# Mutating a minibinder against the manganese transport regulator

The target was the manganese transport regulator from Bacillota.

Target sequence: MSGLTQSMENYLRCIHELSYANKGVRLTDLAEKMMVKKASANNAVMKLSRLGYCVQVKYGQIFLTDSGIEAVKAATGKHLIILKFLKDVLFVDEMTAEIETAKIEHHLSTSTVYAMHQLHSKLKNKPN

Starting binder: DDEFDKEVSERFESKLRRFFLEFVKKGDPSDKEIAIATLRNMLKDEDDPSFSEFLIELLREIKA

This is the structural model for those sequences.
Amino acid sequence: MSGLTQSMENYLRCIHELSYANKGVRLTDLAEKMMVKKASANNAVMKLSRLGYCVQVKYGQIFLTDSGIEAVKAATGKHLIILKFLKDVLFVDEMTAEIETAKIEHHLSTSTVYAMHQLHSKLKNKPN
Amino acid sequence: DDEFDKEVSERFESKLRRFFLEFVKKGDPSDKEIAIATLRNMLKDEDDPSFSEFLIELLREIKA
């Protein structure tokens, strides 16, 4: 199963950000934060639940599973690696780098992102 | 959406191409080998046909 779409990863990150101290996330709060209609947020949550990334319990609270937490960590790591590569290696300005990272991260394989990370590290550690 | 994503991808690819060509041009033989290894690693599990084609062409240019 390949990576999630940009939209699905954004929903997972948002659920993670709204989660505090083992409290569930309400669908209405998620929809508000994502600036989408409740129906759209519900559809996203249902898809993420079918994939095993979250569960929705009584009264609409949404919890990330362990797999969901790992997916958030992976997506966050991918995002940061691409962002740093654009800024530090390709010398893209911060604002443009943020926009481009958000759009391309879902199209780049794990291998590509890892290669970007390794090159960044090699260039940073190069003598002189 | 697909048209917009292609524009963003092409801008990224252009920046990446410029970087690698300059990196190899300015560098010593070990920098060329780093570039080749990096591009091969990017290709390894890449399943986007447009990006894969871009990487293959860039790799050919660098090795020429």

All structures and binding effects here were computed, and none has been tested experimentally.

## Step 1: F19L/E46Q

In this binder, F19L/E46Q was predicted to reduce binding. In the binder's first helix, Phe19 had rested against the target's Val89, Leu90, Leu119 and Leu123, whereas the smaller leucine reached only Val89 and Leu90. In a binder loop, Gln46 kept glutamate's hydrogen bonds to the target's Ser109 and Thr112 but lost the one to the Ser109 backbone. Either loss could have mattered, and the starting design stayed.

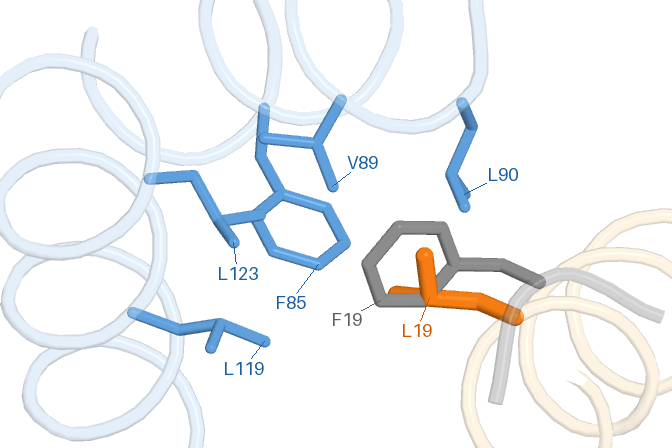
F19L near the target's Val89, Leu90, Leu119 and Leu123, with the old side chain gray, the new one orange and target residues blue. These views use one predicted model apiece and draw its polar contacts as dashes; some don't hold up in repeat predictions, and the text doesn't count them.

## Step 2: F19P/E46Y

For F19P/E46Y, the predicted call was much weaker binding. The model could not place this binder reliably, so its contacts were unknown. Proline tends to disrupt a helix, and tyrosine puts a bulky ring where glutamate had accepted hydrogen bonds. Both were plausible causes, and neither mutation was kept.

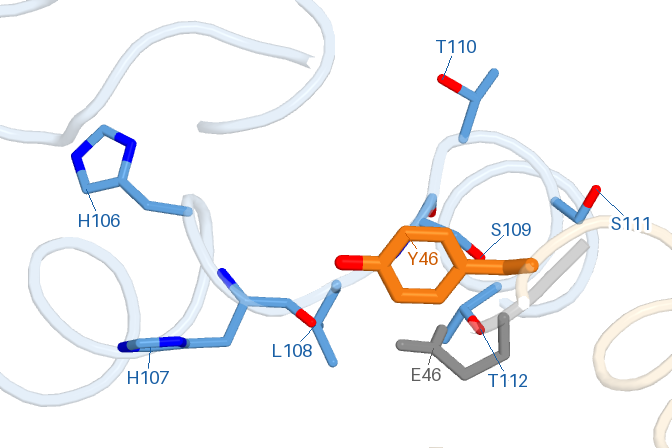
E46Y, laid onto the earlier design's pose, beside the target's His106 through Thr112.

## Step 3: D45E

With D45E, the modeled association was on par with the best design so far. The binder's loop residue Asp45 had hydrogen-bonded to the target's Ser111. The longer glutamate lay against that serine and made a backbone hydrogen bond with it. Either acid apparently suited this polar spot, and Asp45 stayed.

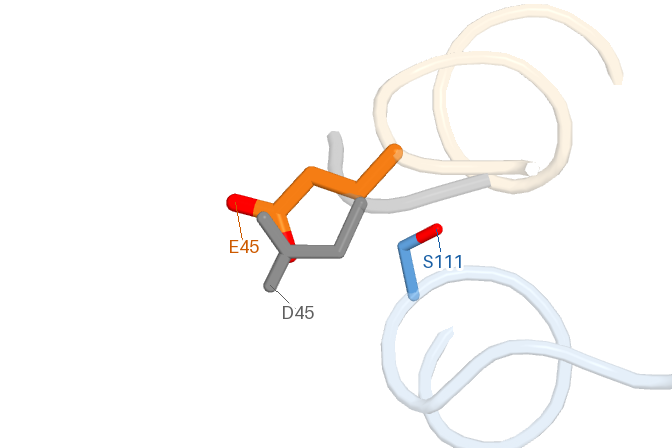
D45E beside the target's Ser111.

## Step 4: F51I

Predicted binding dropped sharply with F51I. From the binder's third helix, Phe51 had covered the target's Leu108 and Thr112. Isoleucine lost both and met the target's His107 instead. Since both side chains are hydrophobic, the ring's reach and flat shape were probably what counted. Phe51 was retained.

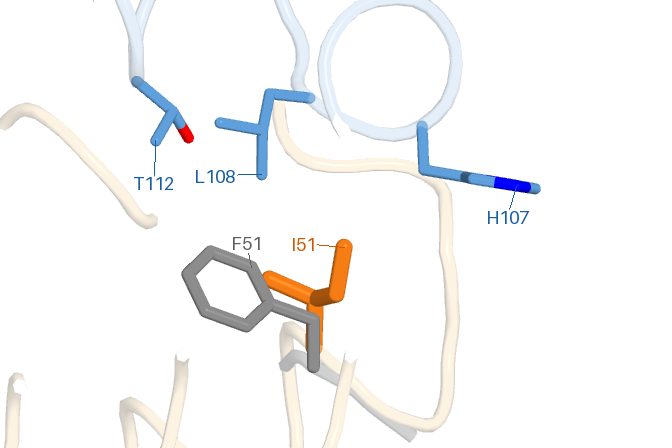
F51I near the target's His107, Leu108 and Thr112.

## Step 5: R11L

R11L was expected to weaken binding. Arg11, in the binder's first helix, had only grazed the target's Glu100, and leucine made no lasting target contact. So faint a contact hardly explained the result, although a positive charge can attract a carboxylate without touching it. Arg11 stayed.

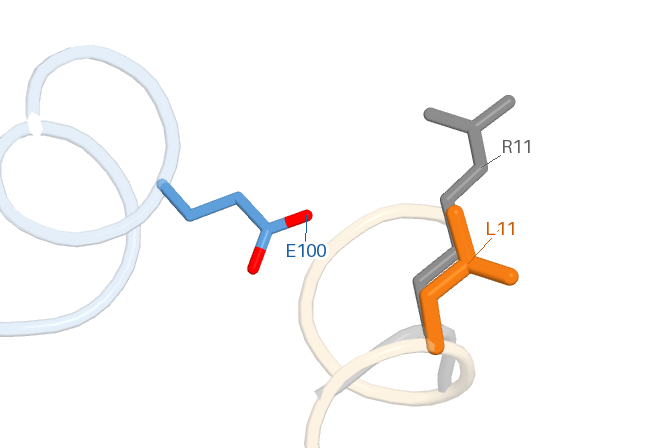
R11L near the target's Glu100.

## Step 6: S9M

The prediction for S9M was stronger binding. Ser9, in the binder's first helix, had made no consistent contact with the target, but methionine reached the target's Ile104 and Leu108. Its long, flexible side chain probably helped by covering nonpolar surface that serine was too short and polar to use. This became the best design so far.

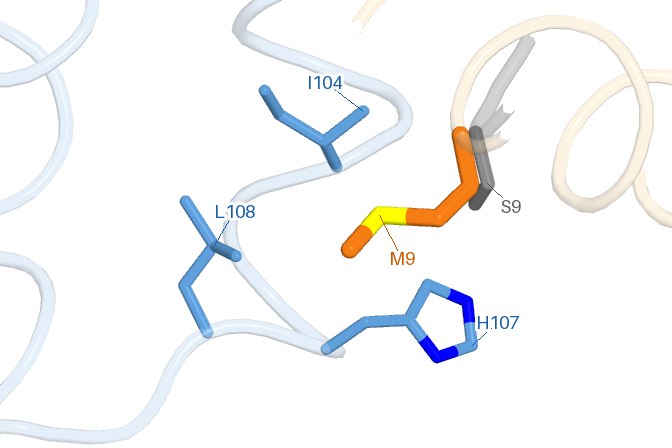
S9M beside the target's Ile104, His107 and Leu108.

## Step 7: F12I

For the binder carrying F12I, the computed association roughly matched the best design so far. Phe12, in the first helix, had sat among the target's Leu86, Leu90, Ile104, Leu108 and Met116. Isoleucine kept only Leu86 and Ile104, while adding the target's Glu100. Elsewhere, the binder's Asp48 gained contact with the target's His107, and its Phe51 lost the target's Leu108. The contacts did not readily explain why so much change cost so little. Phe12 was kept.

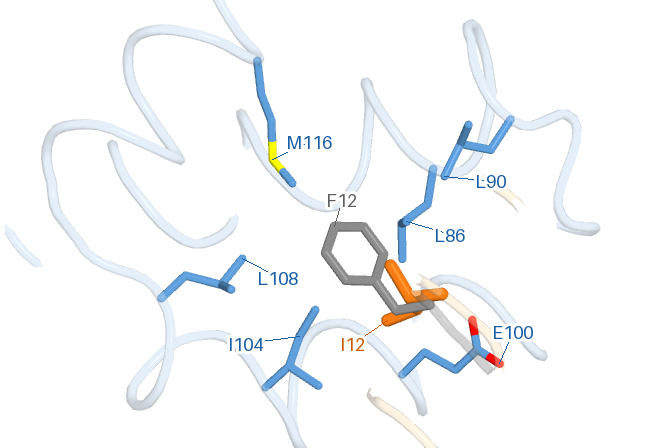
F12I among the target's Leu86, Leu90, Glu100, Ile104, Leu108 and Met116.

## Step 8: K15A

Modeled binding stayed level with K15A. Lys15, in the binder's first helix, had leaned on the target's Val92 and formed a salt bridge with its Glu100. Alanine gave up both and merely brushed the target's Leu90. Exposed salt bridges often add little because water competes for the charges, and alanine favors helices, which may explain the tolerance. The mutation was not carried forward.

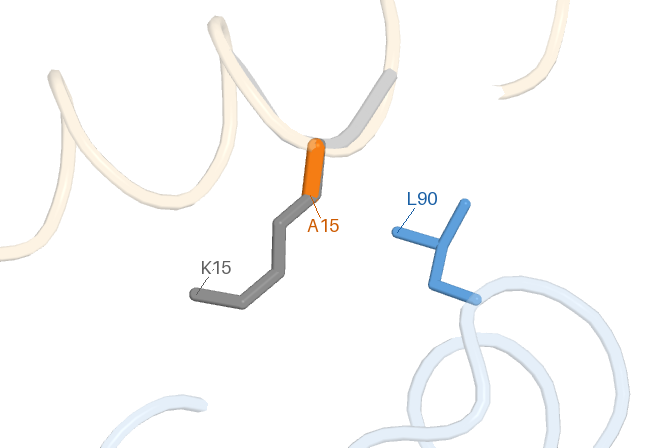
K15A near the target's Leu90, with the old binder laid onto the new pose.

## Step 9: E33R

In this binder, E33R left predicted binding about the same. Neither glutamate nor arginine at this position in the binder's second helix held a contact with the target. The charge reversal was probably too far from the interface to matter, and Glu33 stayed.

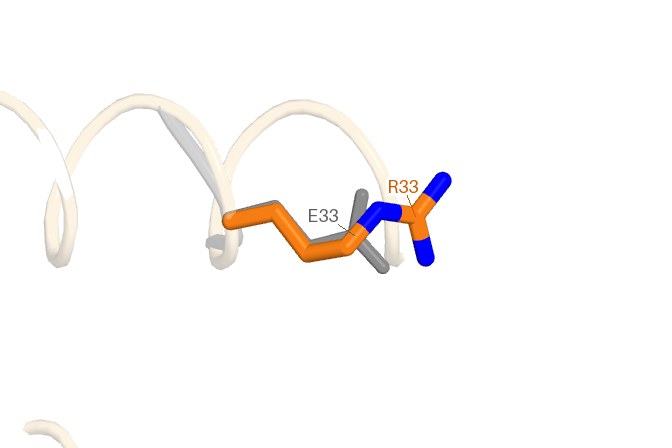
E33R, with the old binder laid onto the new pose and no target residue close enough to draw.

## Step 10: M42T

The computed verdict on M42T was a large loss of binding. Met42, in the binder's second helix, had nestled against the target's Thr112 and made a backbone hydrogen bond with it. The variant gave no trustworthy pose for comparison. Threonine is short, polar and branched near the backbone, so it may have spoiled both the fit and the helix. Met42 remained.

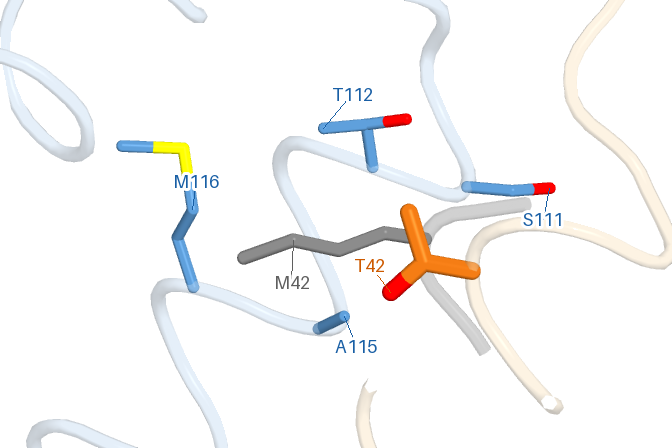
M42T near the target's Ser111, Thr112, Ala115 and Met116.

## Step 11: M9Q/R11E

With M9Q/R11E, the modeled association was strongly disfavored relative to the best design so far. The binder's Gln9 lost methionine's hold on the target's Ile104 and Leu108. The binder's Arg11 had formed a salt bridge with the target's Glu100 in the S9M design, and Glu11 now put a like charge there. Lost hydrophobic contact and repulsion could both have contributed, but their shares could not be separated. Neither mutation was kept.

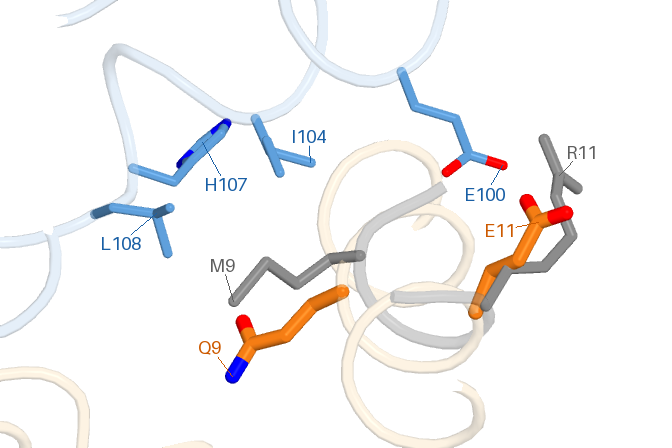
M9Q/R11E near the target's Glu100, Ile104, His107 and Leu108.

## Step 12: K15R/I34E

Predicted binding rose with K15R/I34E. The binder's Arg15 preserved lysine's contact with the target's Val92 and salt bridge with Glu100, and also reached Leu90. In the binder's second helix, Ile34 had only skimmed the target's Leu119 and Lys122. Glu34 lay against the target's Tyr20 and Lys122, formed a salt bridge with that lysine and hydrogen-bonded to the backbone of the target's Ala21.

An acid seemed a better match for this polar neighborhood, but neither mutation was tried alone, so the credit belonged to the pair. Both joined S9M in the best design so far.

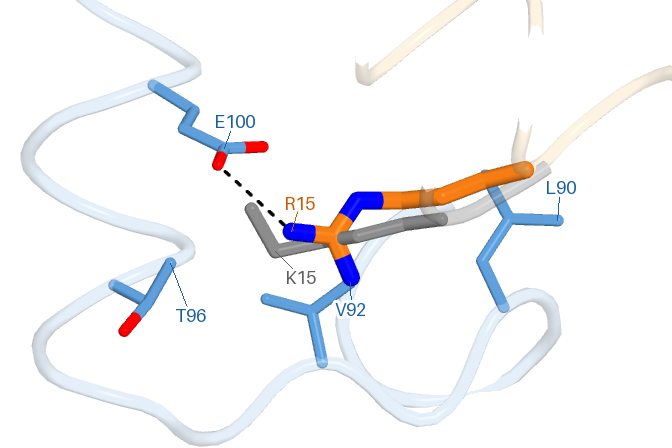
K15R beside the target's Leu90, Val92, Thr96 and Glu100.

## Step 13: V8I/N41F

V8I/N41F was predicted to lower binding. In the binder's first helix, Ile8 met the same target residues as valine: Glu100, Lys103 and Ile104. In its second helix, Asn41 had lightly touched the target's Ser111, Thr112, Ala115 and Gln118, while phenylalanine settled against Ser111 and Tyr114.

Despite some gains elsewhere, the binder's Met9, Phe23 and Thr38 lost the target's Leu108, Leu123 and Leu119, respectively. The added bulk may have shifted the binder away from these leucines. Both mutations were dropped.

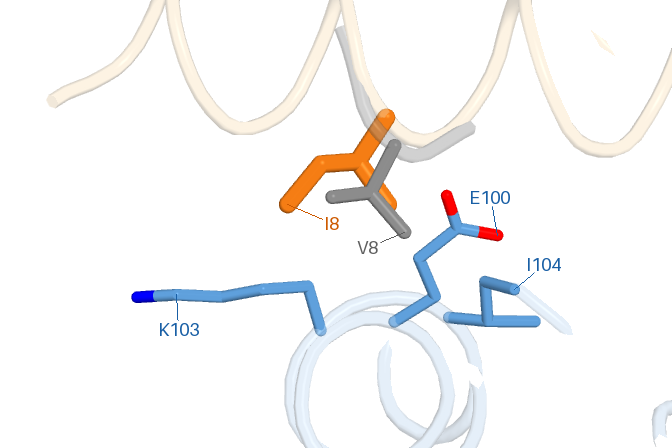
V8I beside the target's Glu100, Lys103 and Ile104, with the old binder laid onto the new pose.

## Step 14: F23H/D48Q

For F23H/D48Q, the predicted call was weaker binding. Phe23, in the binder's first helix, had rested on the target's Leu123, which the smaller, more polar histidine scarcely reached. Binder loop position 48 only grazed the target's His107 as either aspartate or glutamine. The contacts pointed toward position 23, though they could not clear D48Q. Neither was adopted.

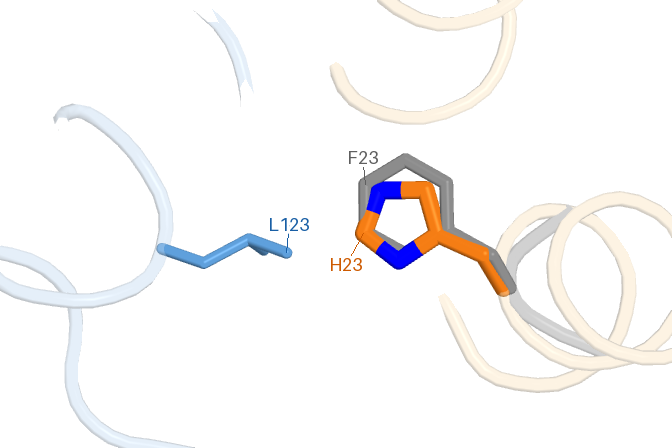
F23H near the target's Leu123, with the old binder laid onto the new pose.

## Step 15: M9A/N41F

For the binder carrying M9A/N41F, the computed association fell far below the best design so far. Its Ala9 lost the target's Leu108 and hardly reached Ile104, while its Phe41 again met the target's Ser111 and Tyr114. The binder's Thr38 again lost the target's Leu119, and its Asp31 lost a salt bridge to the target's Lys126. The result fitted a need for a long nonpolar side chain at position 9, though N41F might have shared the cost. Both were set aside.

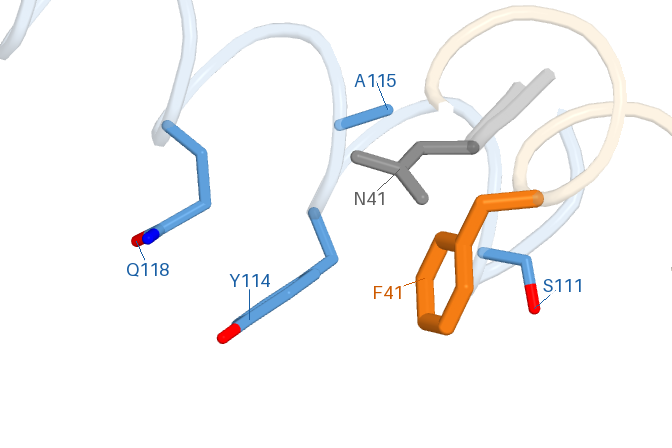
N41F near the target's Ser111, Tyr114, Ala115 and Gln118.

## Step 16: M42L

Modeled binding dropped steeply with M42L. The binder's Leu42 kept methionine's contacts with the target's Thr112 and added Ala115 and Met116. However, the binder's Met9, Phe19 and Glu34 no longer sat against the target's Leu108, Leu119 and Lys122, respectively, although Glu34 gained a salt bridge to Lys126. Together with M42T, this suggested that the site needed methionine's slender, unbranched shape, and that extra local contact could cost fit elsewhere. Met42 stayed.

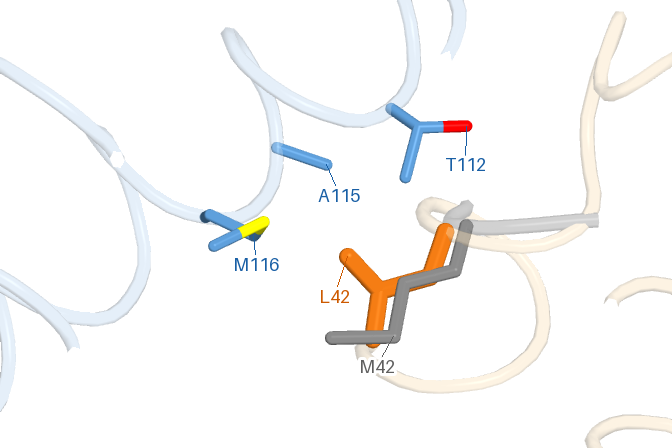
M42L beside the target's Thr112, Ala115 and Met116, with the old binder laid onto the new pose.

## The best design overall

The best design carried S9M/K15R/I34E. It was predicted to bind far better than the starting binder, and its interface was modeled with confidence.

Final binder: DDEFDKEVMERFESRLRRFFLEFVKKGDPSDKEEAIATLRNMLKDEDDPSFSEFLIELLREIKA

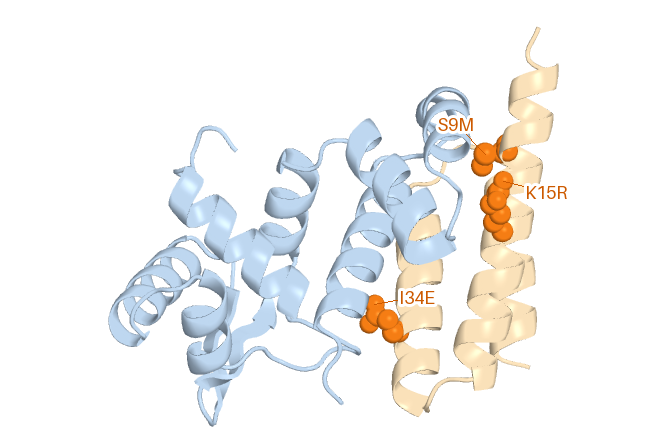
The whole final complex, with the target pale blue, the binder pale orange and the S9M/K15R/I34E side chains as orange spheres.

## What the predictions favored for this target

The predictions favored broad hydrophobic coverage of the target's helices. The clearest gain was a long nonpolar side chain at binder position 9, against the target's Ile104 and Leu108. Binder position 51 preferred phenylalanine over the target's Leu108 and Thr112, and position 42 preferred methionine against Thr112. Paired mutations also supported keeping the binder's Phe19 and Phe23 on the target surface running from Val89 and Leu90 to Leu119 and Leu123. The binder's Leu16, Phe20 and Thr38 added packing but were never varied.

Around this core, the models favored complementary polar groups: the binder's Arg11 and Arg15 near the target's Glu100, its Glu34 and Asp31 near the target's Lys122 and Lys126, and its acids at 45 and 46 near the target's Ser109, Ser111 and Thr112. Binder positions 12, 15, 33 and 45 tolerated isoleucine, alanine, arginine and glutamate, respectively.

The predictions argued against branched side chains at binder positions 42 and 51, and against removing the positive charge at 11. Less certainly, because these came in pairs, they disfavored short or polar residues at 9, smaller residues or proline at 19, histidine at 23, a bulky ring at 41 and replacing the glutamate at 46.